Tuning a minibinder against a bacterial HIT domain protein

How does a small protein cover a surface that is oily in one place and polar in the next? The target, a bacterial HIT domain-containing protein, presents helices and strands rich in nonpolar side chains, bordered by loops carrying histidines and charged groups. An 87-residue minibinder with four helices has to fit both kinds of chemistry at once.

Target sequence: MKLGKFLFSMAKTPIGDYIVGTTFESLSGALPVKRVYENDIVIAFWHPKPFWEQHVLIVPKKKIKNVVSLQDSDMVYVNEVFKAVKIIVEQLNWKEYTLLVNGGDRQEVNQMHFHLCTGKELN

Starting binder sequence: SKRKFEVLEMILEQMLKNAKGSSVKDDPGISQEDFDKLKAEHIKNLEYFIKQVRNGKISEEEADDFFDIWIDINGGKAKILLIVLLN

All structures and effects described here come from a prediction model and may differ from real binding. Each mutant is compared with the parent, the best design so far. Target residues are labelled as such, and all other residues and all substitutions belong to the binder.

Would the D27E, K39V mutant outcompete the parent for the target?

Result: Plausibly not; they are predicted to be evenly matched. In the loop after helix 1, E27 still rests against target P14 and I15 but lacks the aspartate's hydrogen bond to the target I15 backbone. In helix 2, V39 meets target I15, which the lysine only grazes. The loss and gain may offset each other, and the parent stays.

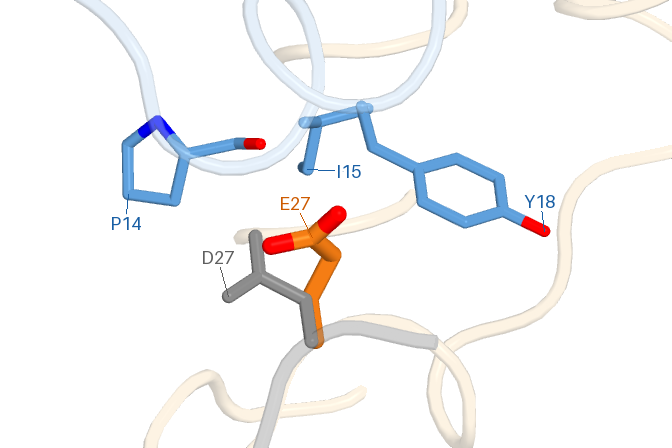
D27E beside target P14, I15 and Y18, with the old side chain gray, the new one orange and target residues blue. Dashes in these pictures mark polar contacts in a single prediction; some don't hold up in repeat predictions, and the text doesn't count them.

I'm worried D26Y and F49H might wreck binding. Should I be?

Result: No, they seem to leave predicted binding alone. Loop residue 26 lies against target Y18 either way. In helix 2, H49 keeps the phenylalanine's contacts with target L3 and F6 while losing target M1 and K2, so a smaller, more polar ring appears adequate. Neither substitution is kept.

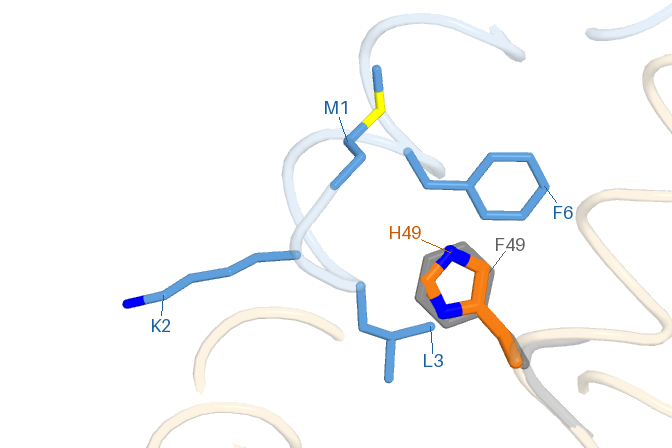
F49H beside target M1, K2, L3 and F6.

Is the S1E, F49Y, L85E mutant something I'd regret ordering?

Result: Probably; predicted binding gets worse. The binder's first residue loses its hydrogen bond to target E108 and now shares that residue's negative charge. Y49 stays on target L3 and F6 and hydrogen-bonds to the target M1 backbone. In helix 4, E85 trades nonpolar contact with target L31 for a salt bridge to target K49, possibly a poor exchange, though its effect is not isolated.

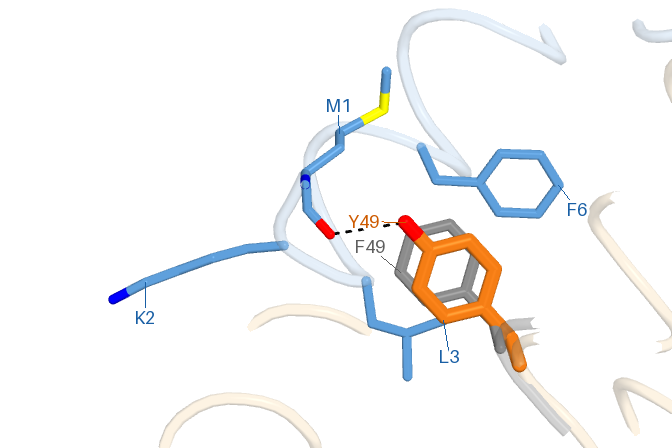
F49Y beside target M1, K2, L3 and F6.

Could you tell me whether the L38G, K79R mutant binds more tightly or more loosely than the parent?

Result: Neither; it is expected to bind about as well. Glycine removes a helix 2 contact with target I15. In helix 4, R79 retains the positive charge and the contacts with target V59 and Q111, adding target K62 but dropping a hydrogen bond to the target P60 backbone. The parent is unchanged.

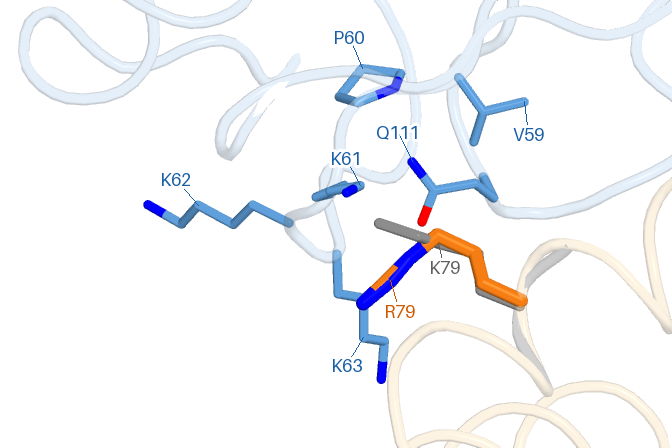
K79R beside target V59, P60, K62 and Q111.

Is binding lost with D26F, D27E and K77G?

Result: No, it is predicted to be preserved. F26 has no stable hold on target Y18, E27 keeps target P14 but leaves target I15, and G77 in helix 4 hardly reaches target F24, the lysine's partner. The original contacts therefore look dispensable, but with no gain the parent stays.

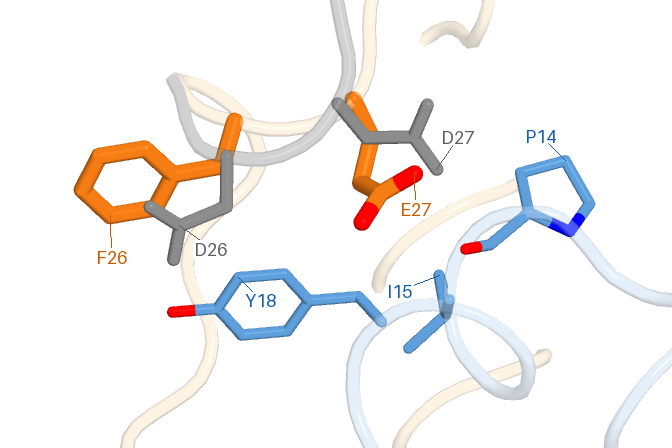
D27E and D26F beside target P14, I15 and Y18.

Put plainly, do M15V, F49I and L86D help or harm binding?

Result: They harm it greatly in the prediction. In the parent, M15 in helix 1 covers target I19 and T23, F49 covers the start of the target chain, and L86 in helix 4 meets target E108 and V109. The mutant cannot be placed reliably, so its contacts are unknown. Shrinking or charging nonpolar side chains on separate helices may undo too much packing at once.

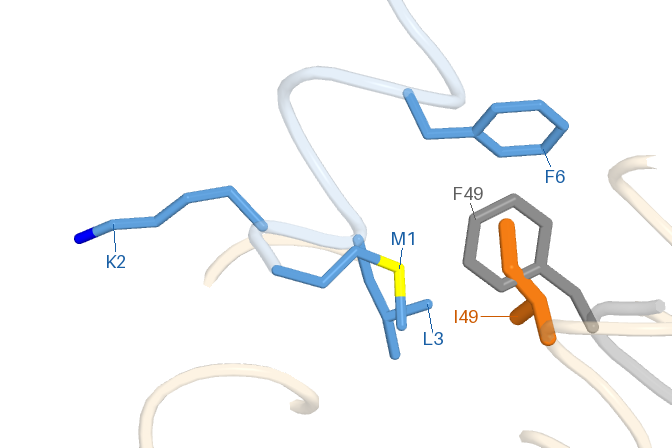
F49I with target M1, K2, L3 and F6.

Would a mutant carrying D27V and W70F outcompete the parent?

Result: Yes, the prediction suggests it would. V27 gives up the hydrogen bond to the target I15 backbone but stays against target P14 and I15, nonpolar neighbors that may suit valine. In helix 3, the smaller F70 keeps target F24 and loses target V20. The contacts do not reveal which substitution helps. Both pass into the new parent.

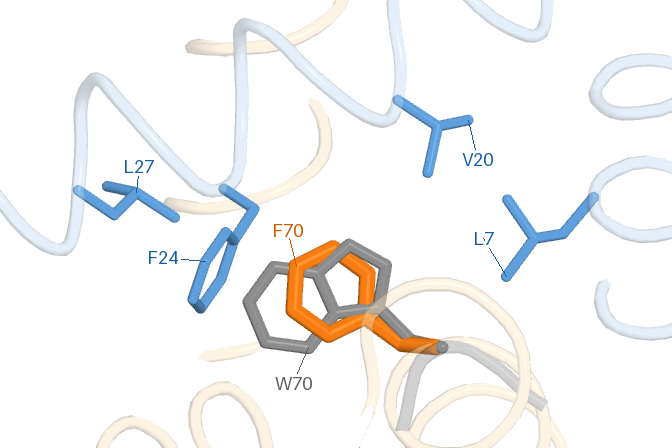
W70F beside target L7, V20, F24 and L27.

Should I worry that F35Q and L85V might spoil binding?

Result: Yes, binding is predicted to worsen. F35 in helix 2 sits against target I15, and L85 against target L31, whereas the polar glutamine and shorter valine only brush those partners. Thinner hydrophobic packing is a likely cause, despite new contacts from loop residues V24 and I30.

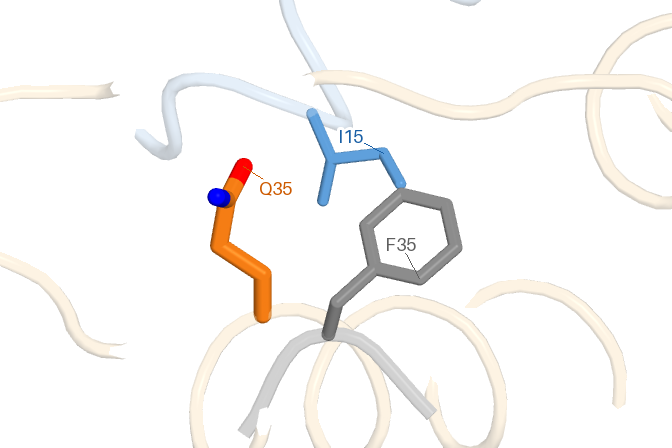
F35Q beside target I15.

As far as binding goes, would I regret ordering K4R with I83Y?

Result: Probably; modelled binding weakens. In helix 1, R4 loses the lysine's contact with target E108. In helix 4, I83 lies against target V59 and H113; tyrosine keeps the latter, reaches target L57 and V109, and hydrogen-bonds to target H47. Nearby K79 loses its hold on target V59 and P60, suggesting that the large ring shifts the helix.

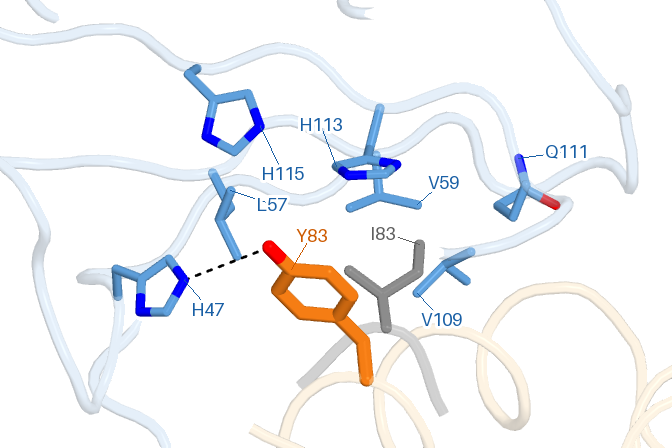
I83Y beside target H47, L57, V59, V109 and H113.

Would you kindly say whether D68H and I73M make binding tighter or looser?

Result: Looser, according to the prediction. Both sit in helix 3. H68 hydrogen-bonds to target K63 in place of target N110, and D72 loses its salt bridge to that lysine. M73 keeps target L7, A11 and V20 and adds target F8, which I69 loses. The new contacts seem to come at their neighbors' expense.

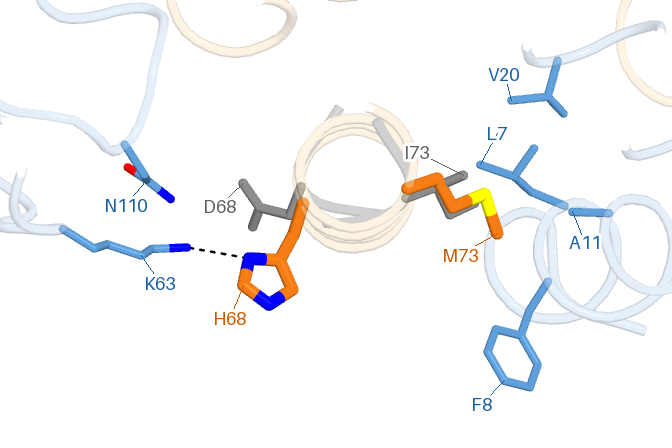
I73M and D68H beside target L7, F8, A11, V20, K63 and N110.

Is binding lost with D26F, V27E and H42Y?

Result: No, computed binding holds about level. F26 touches target Y18 without the aspartate's hydrogen bond, and E27 leaves target P14 and I15. In helix 2, Y42 preserves the histidine's hydrogen bond to target T13 and gains target F6 and G16 while losing target I19. The larger ring may compensate for the loop's losses. The parent stays.

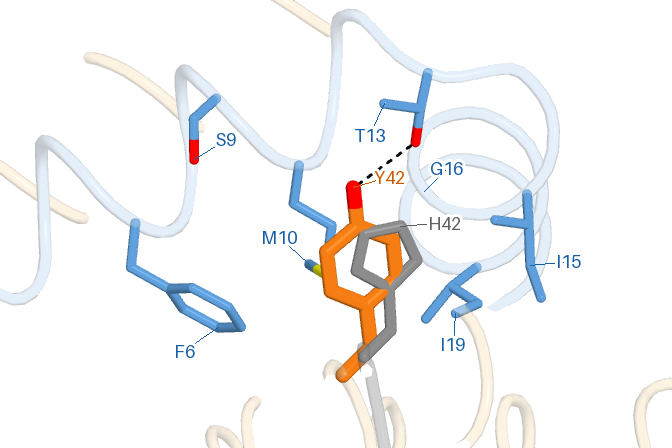
H42Y beside target F6, M10, T13, I15, G16 and I19.

In plain terms, do I80M, V84A and N87S help or harm?

Result: They help predicted binding. In helix 4, M80 keeps the isoleucine's place on target strand residues I43 and F45. A84 retains target P48 but releases target L31 and F45, and terminal S87 keeps a hydrogen bond to target H113 while leaving target H115. L81 now reaches target L31, and D68 forms a salt bridge with target K63. Smaller side chains may let the helix settle better. All three substitutions are carried forward.

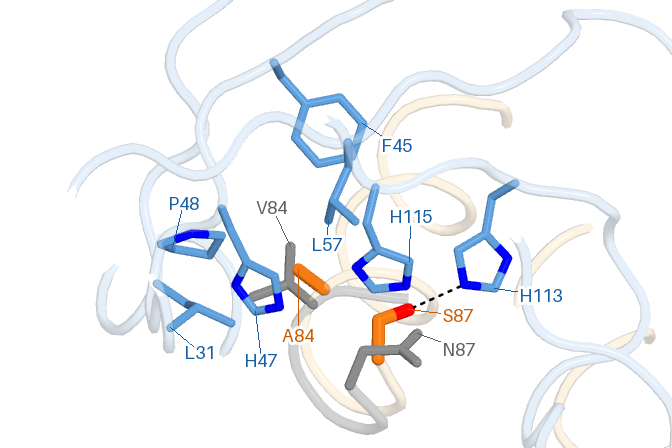
V84A and N87S beside target L31, F45, P48, H113 and H115.

Would the E62Y, M80F, L86W mutant beat the parent to the target?

Result: No, it is predicted to lose by a wide margin. Y62 in helix 3 still meets target K2, though without a complementary charge. F80 keeps target F45 but not I43, and W86 remains on target E108 and V109. These modest contact changes do not explain so large a drop, although the bulky rings may fit poorly.

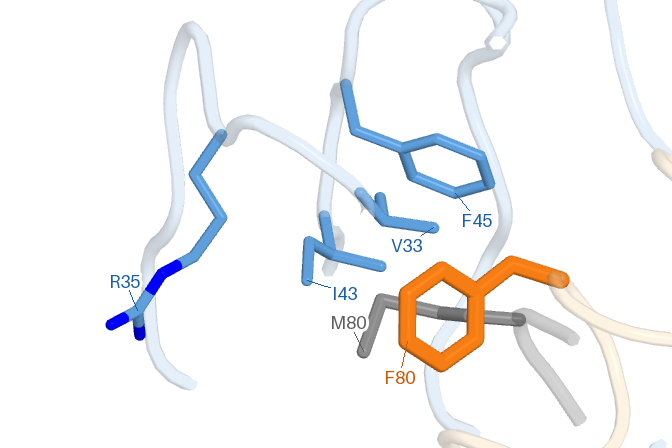
M80F beside target V33, R35, I43 and F45.

I'm concerned N18P and L86I might ruin binding. Should I be?

Result: No, they are expected to enhance it. In helix 1, N18 hydrogen-bonds to target T22, T23 and S26; proline gives up those bonds and rests on target I19 and T22. I86 keeps the leucine's partners, target E108 and V109, while the backbones of R3 and K4 gain hydrogen bonds to target E108. Proline often disrupts helices, but its compact ring may suit this spot. The pair enters the parent, with the credit undivided.

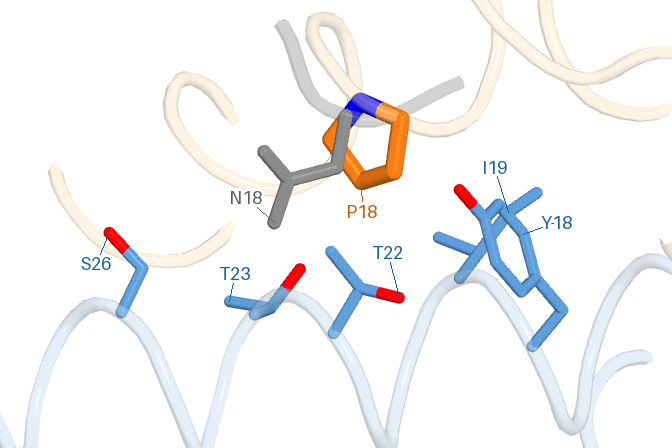
N18P beside target Y18, I19, T22, T23 and S26.

Is L38Q with K79R and M80I an order I'd regret?

Result: Not really; predicted binding is about the same. Q38 keeps target I15 but loses target T13. R79 holds target Q111 and again lacks the bond to the target P60 backbone. I80 covers target V33, I43 and F45, as methionine does, and adds target V59, so either aliphatic side chain seems to serve. The parent is retained.

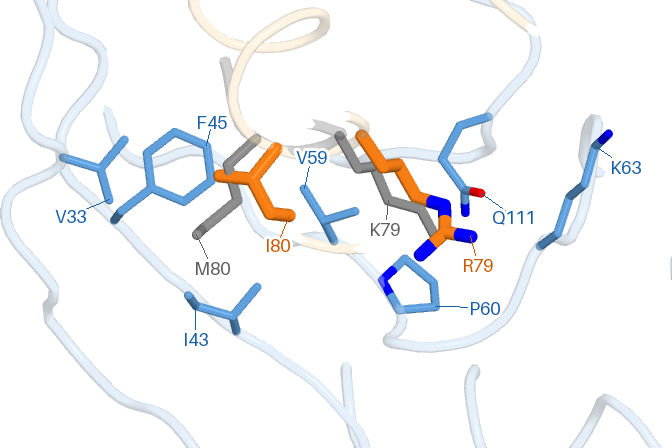
K79R and M80I beside target V33, I43, F45, V59, P60 and Q111.

May I ask whether the A19R, L82F mutant binds more tightly or more loosely than the parent?

Result: Far more loosely, in the model. Small A19 in helix 1 sits against target I19. Arginine instead hydrogen-bonds to target T22, and neighboring P18 comes away from target I19 and T22. Position 82 in helix 4 only skims target V109 in either form, so suspicion falls on the long, charged arginine, although it is not tested alone.

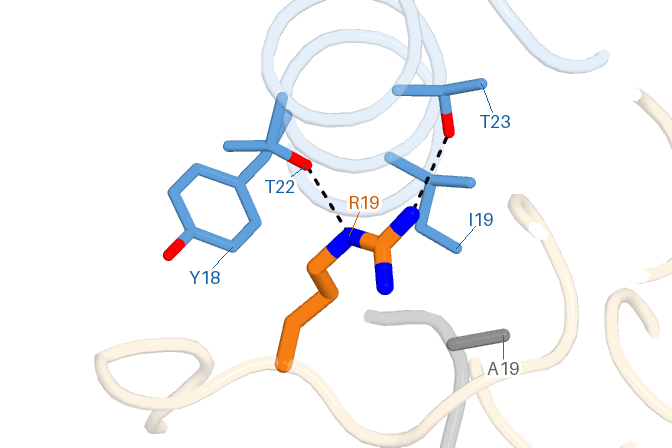
A19R beside target Y18, I19, T22 and T23, with the old binder laid onto the new pose.

Is any binding lost with K79L and M80I?

Result: No, it is expected to stay about level. L79 still touches target Q111 but cannot form the lysine's hydrogen bonds to it or to the target P60 backbone, which suggests those bonds are not essential. I80 keeps target V33 and F45 and exchanges target I43 for V59. Neither substitution is adopted.

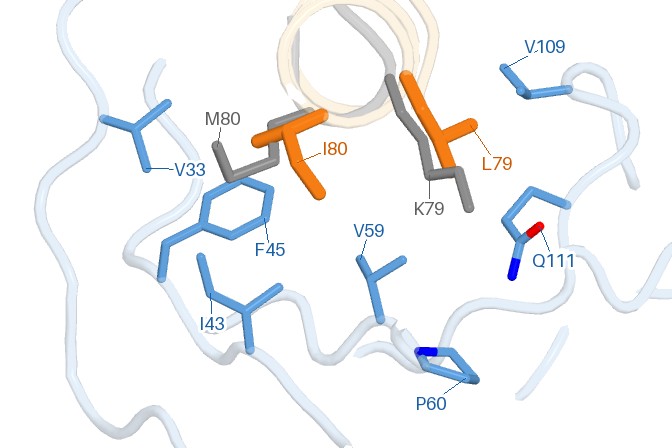
M80I and K79L beside target V33, I43, F45, V59, P60 and Q111.

Simply put, do L38F and H42F help or harm binding?

Result: Neither, really, as predicted. F38 stays on target I15 and leaves target T13. F42 loses target I15 and the hydrogen bond to target T13, keeps target M10 and I19, and adds target F6 and G16. Nonpolar packing may stand in for the polar bond. The parent stays.

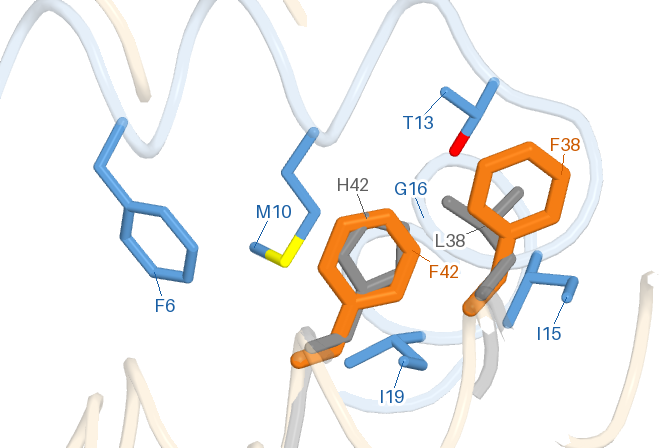
H42F and L38F beside target F6, M10, T13, I15, G16 and I19.

Would the M10F, I11N, D65Y mutant outcompete the parent?

Result: No, it is predicted to fall far behind. In the parent's helix 1, M10 lies on target L27 and I11 lightly touches target T23 and L27, while D65 in helix 3 just reaches target G4. No dependable arrangement emerges for the mutant, so contacts cannot explain the loss. A polar asparagine in place of I11 might disturb the binder's own packing.

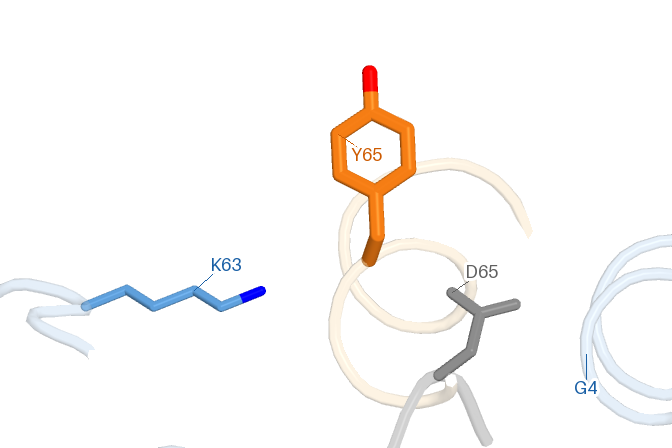
D65Y beside target G4 and K63, with the mutant laid onto the parent's pose.

The best design overall is the parent formed with N18P and L86I, which also carries D27V, W70F, I80M, V84A and N87S. It is predicted to bind far better than the starting binder, and its interface is modelled with confidence.

Final binder sequence: SKRKFEVLEMILEQMLKPAKGSSVKDVPGISQEDFDKLKAEHIKNLEYFIKQVRNGKISEEEADDFFDIFIDINGGKAKMLLIALIS

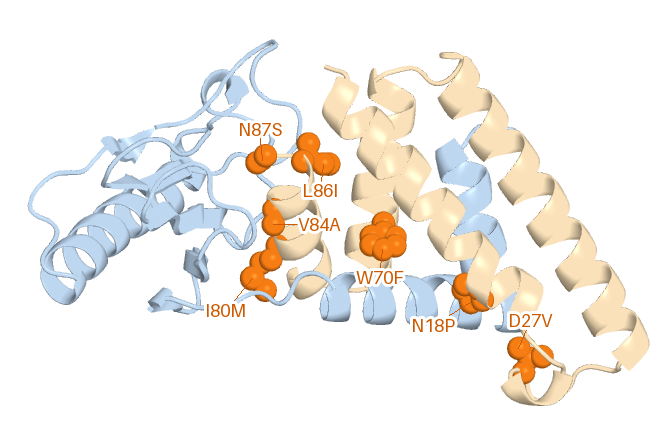
The whole final complex, with the target pale blue, the binder pale orange and side chains that differ from the start as orange spheres.

For this target, the predictions favor broad, closely fitted nonpolar contact. Against the target's helices, that means M15 and compact P18 and A19 around target I19, V27 and F35 on target I15, a ring at 49 over target L3 and F6, I69 and I73 on target L7, and F70 on target F24. Along binder helix 4, they favor methionine or isoleucine at 80, leucine at 81 and 85, isoleucine at 83 and 86, and small residues at 84 and 87. Polar links from K4 to target E108, D68 to target K63 and S87 to target H113 border this surface, while positions 26, 38, 42 and 79 tolerate varied chemistry.

The predictions disfavor mutants that put large rings at 80, 83 or 86, arginine at 19, acids at 85 or 86, or polar residues at 11 or 35. Because the substitutions come in groups, these preferences are inferences. Across the series, a new hydrogen bond or salt bridge is no guarantee of better predicted binding, and the favored designs can give up hydrogen bonds while keeping the target's nonpolar surface covered.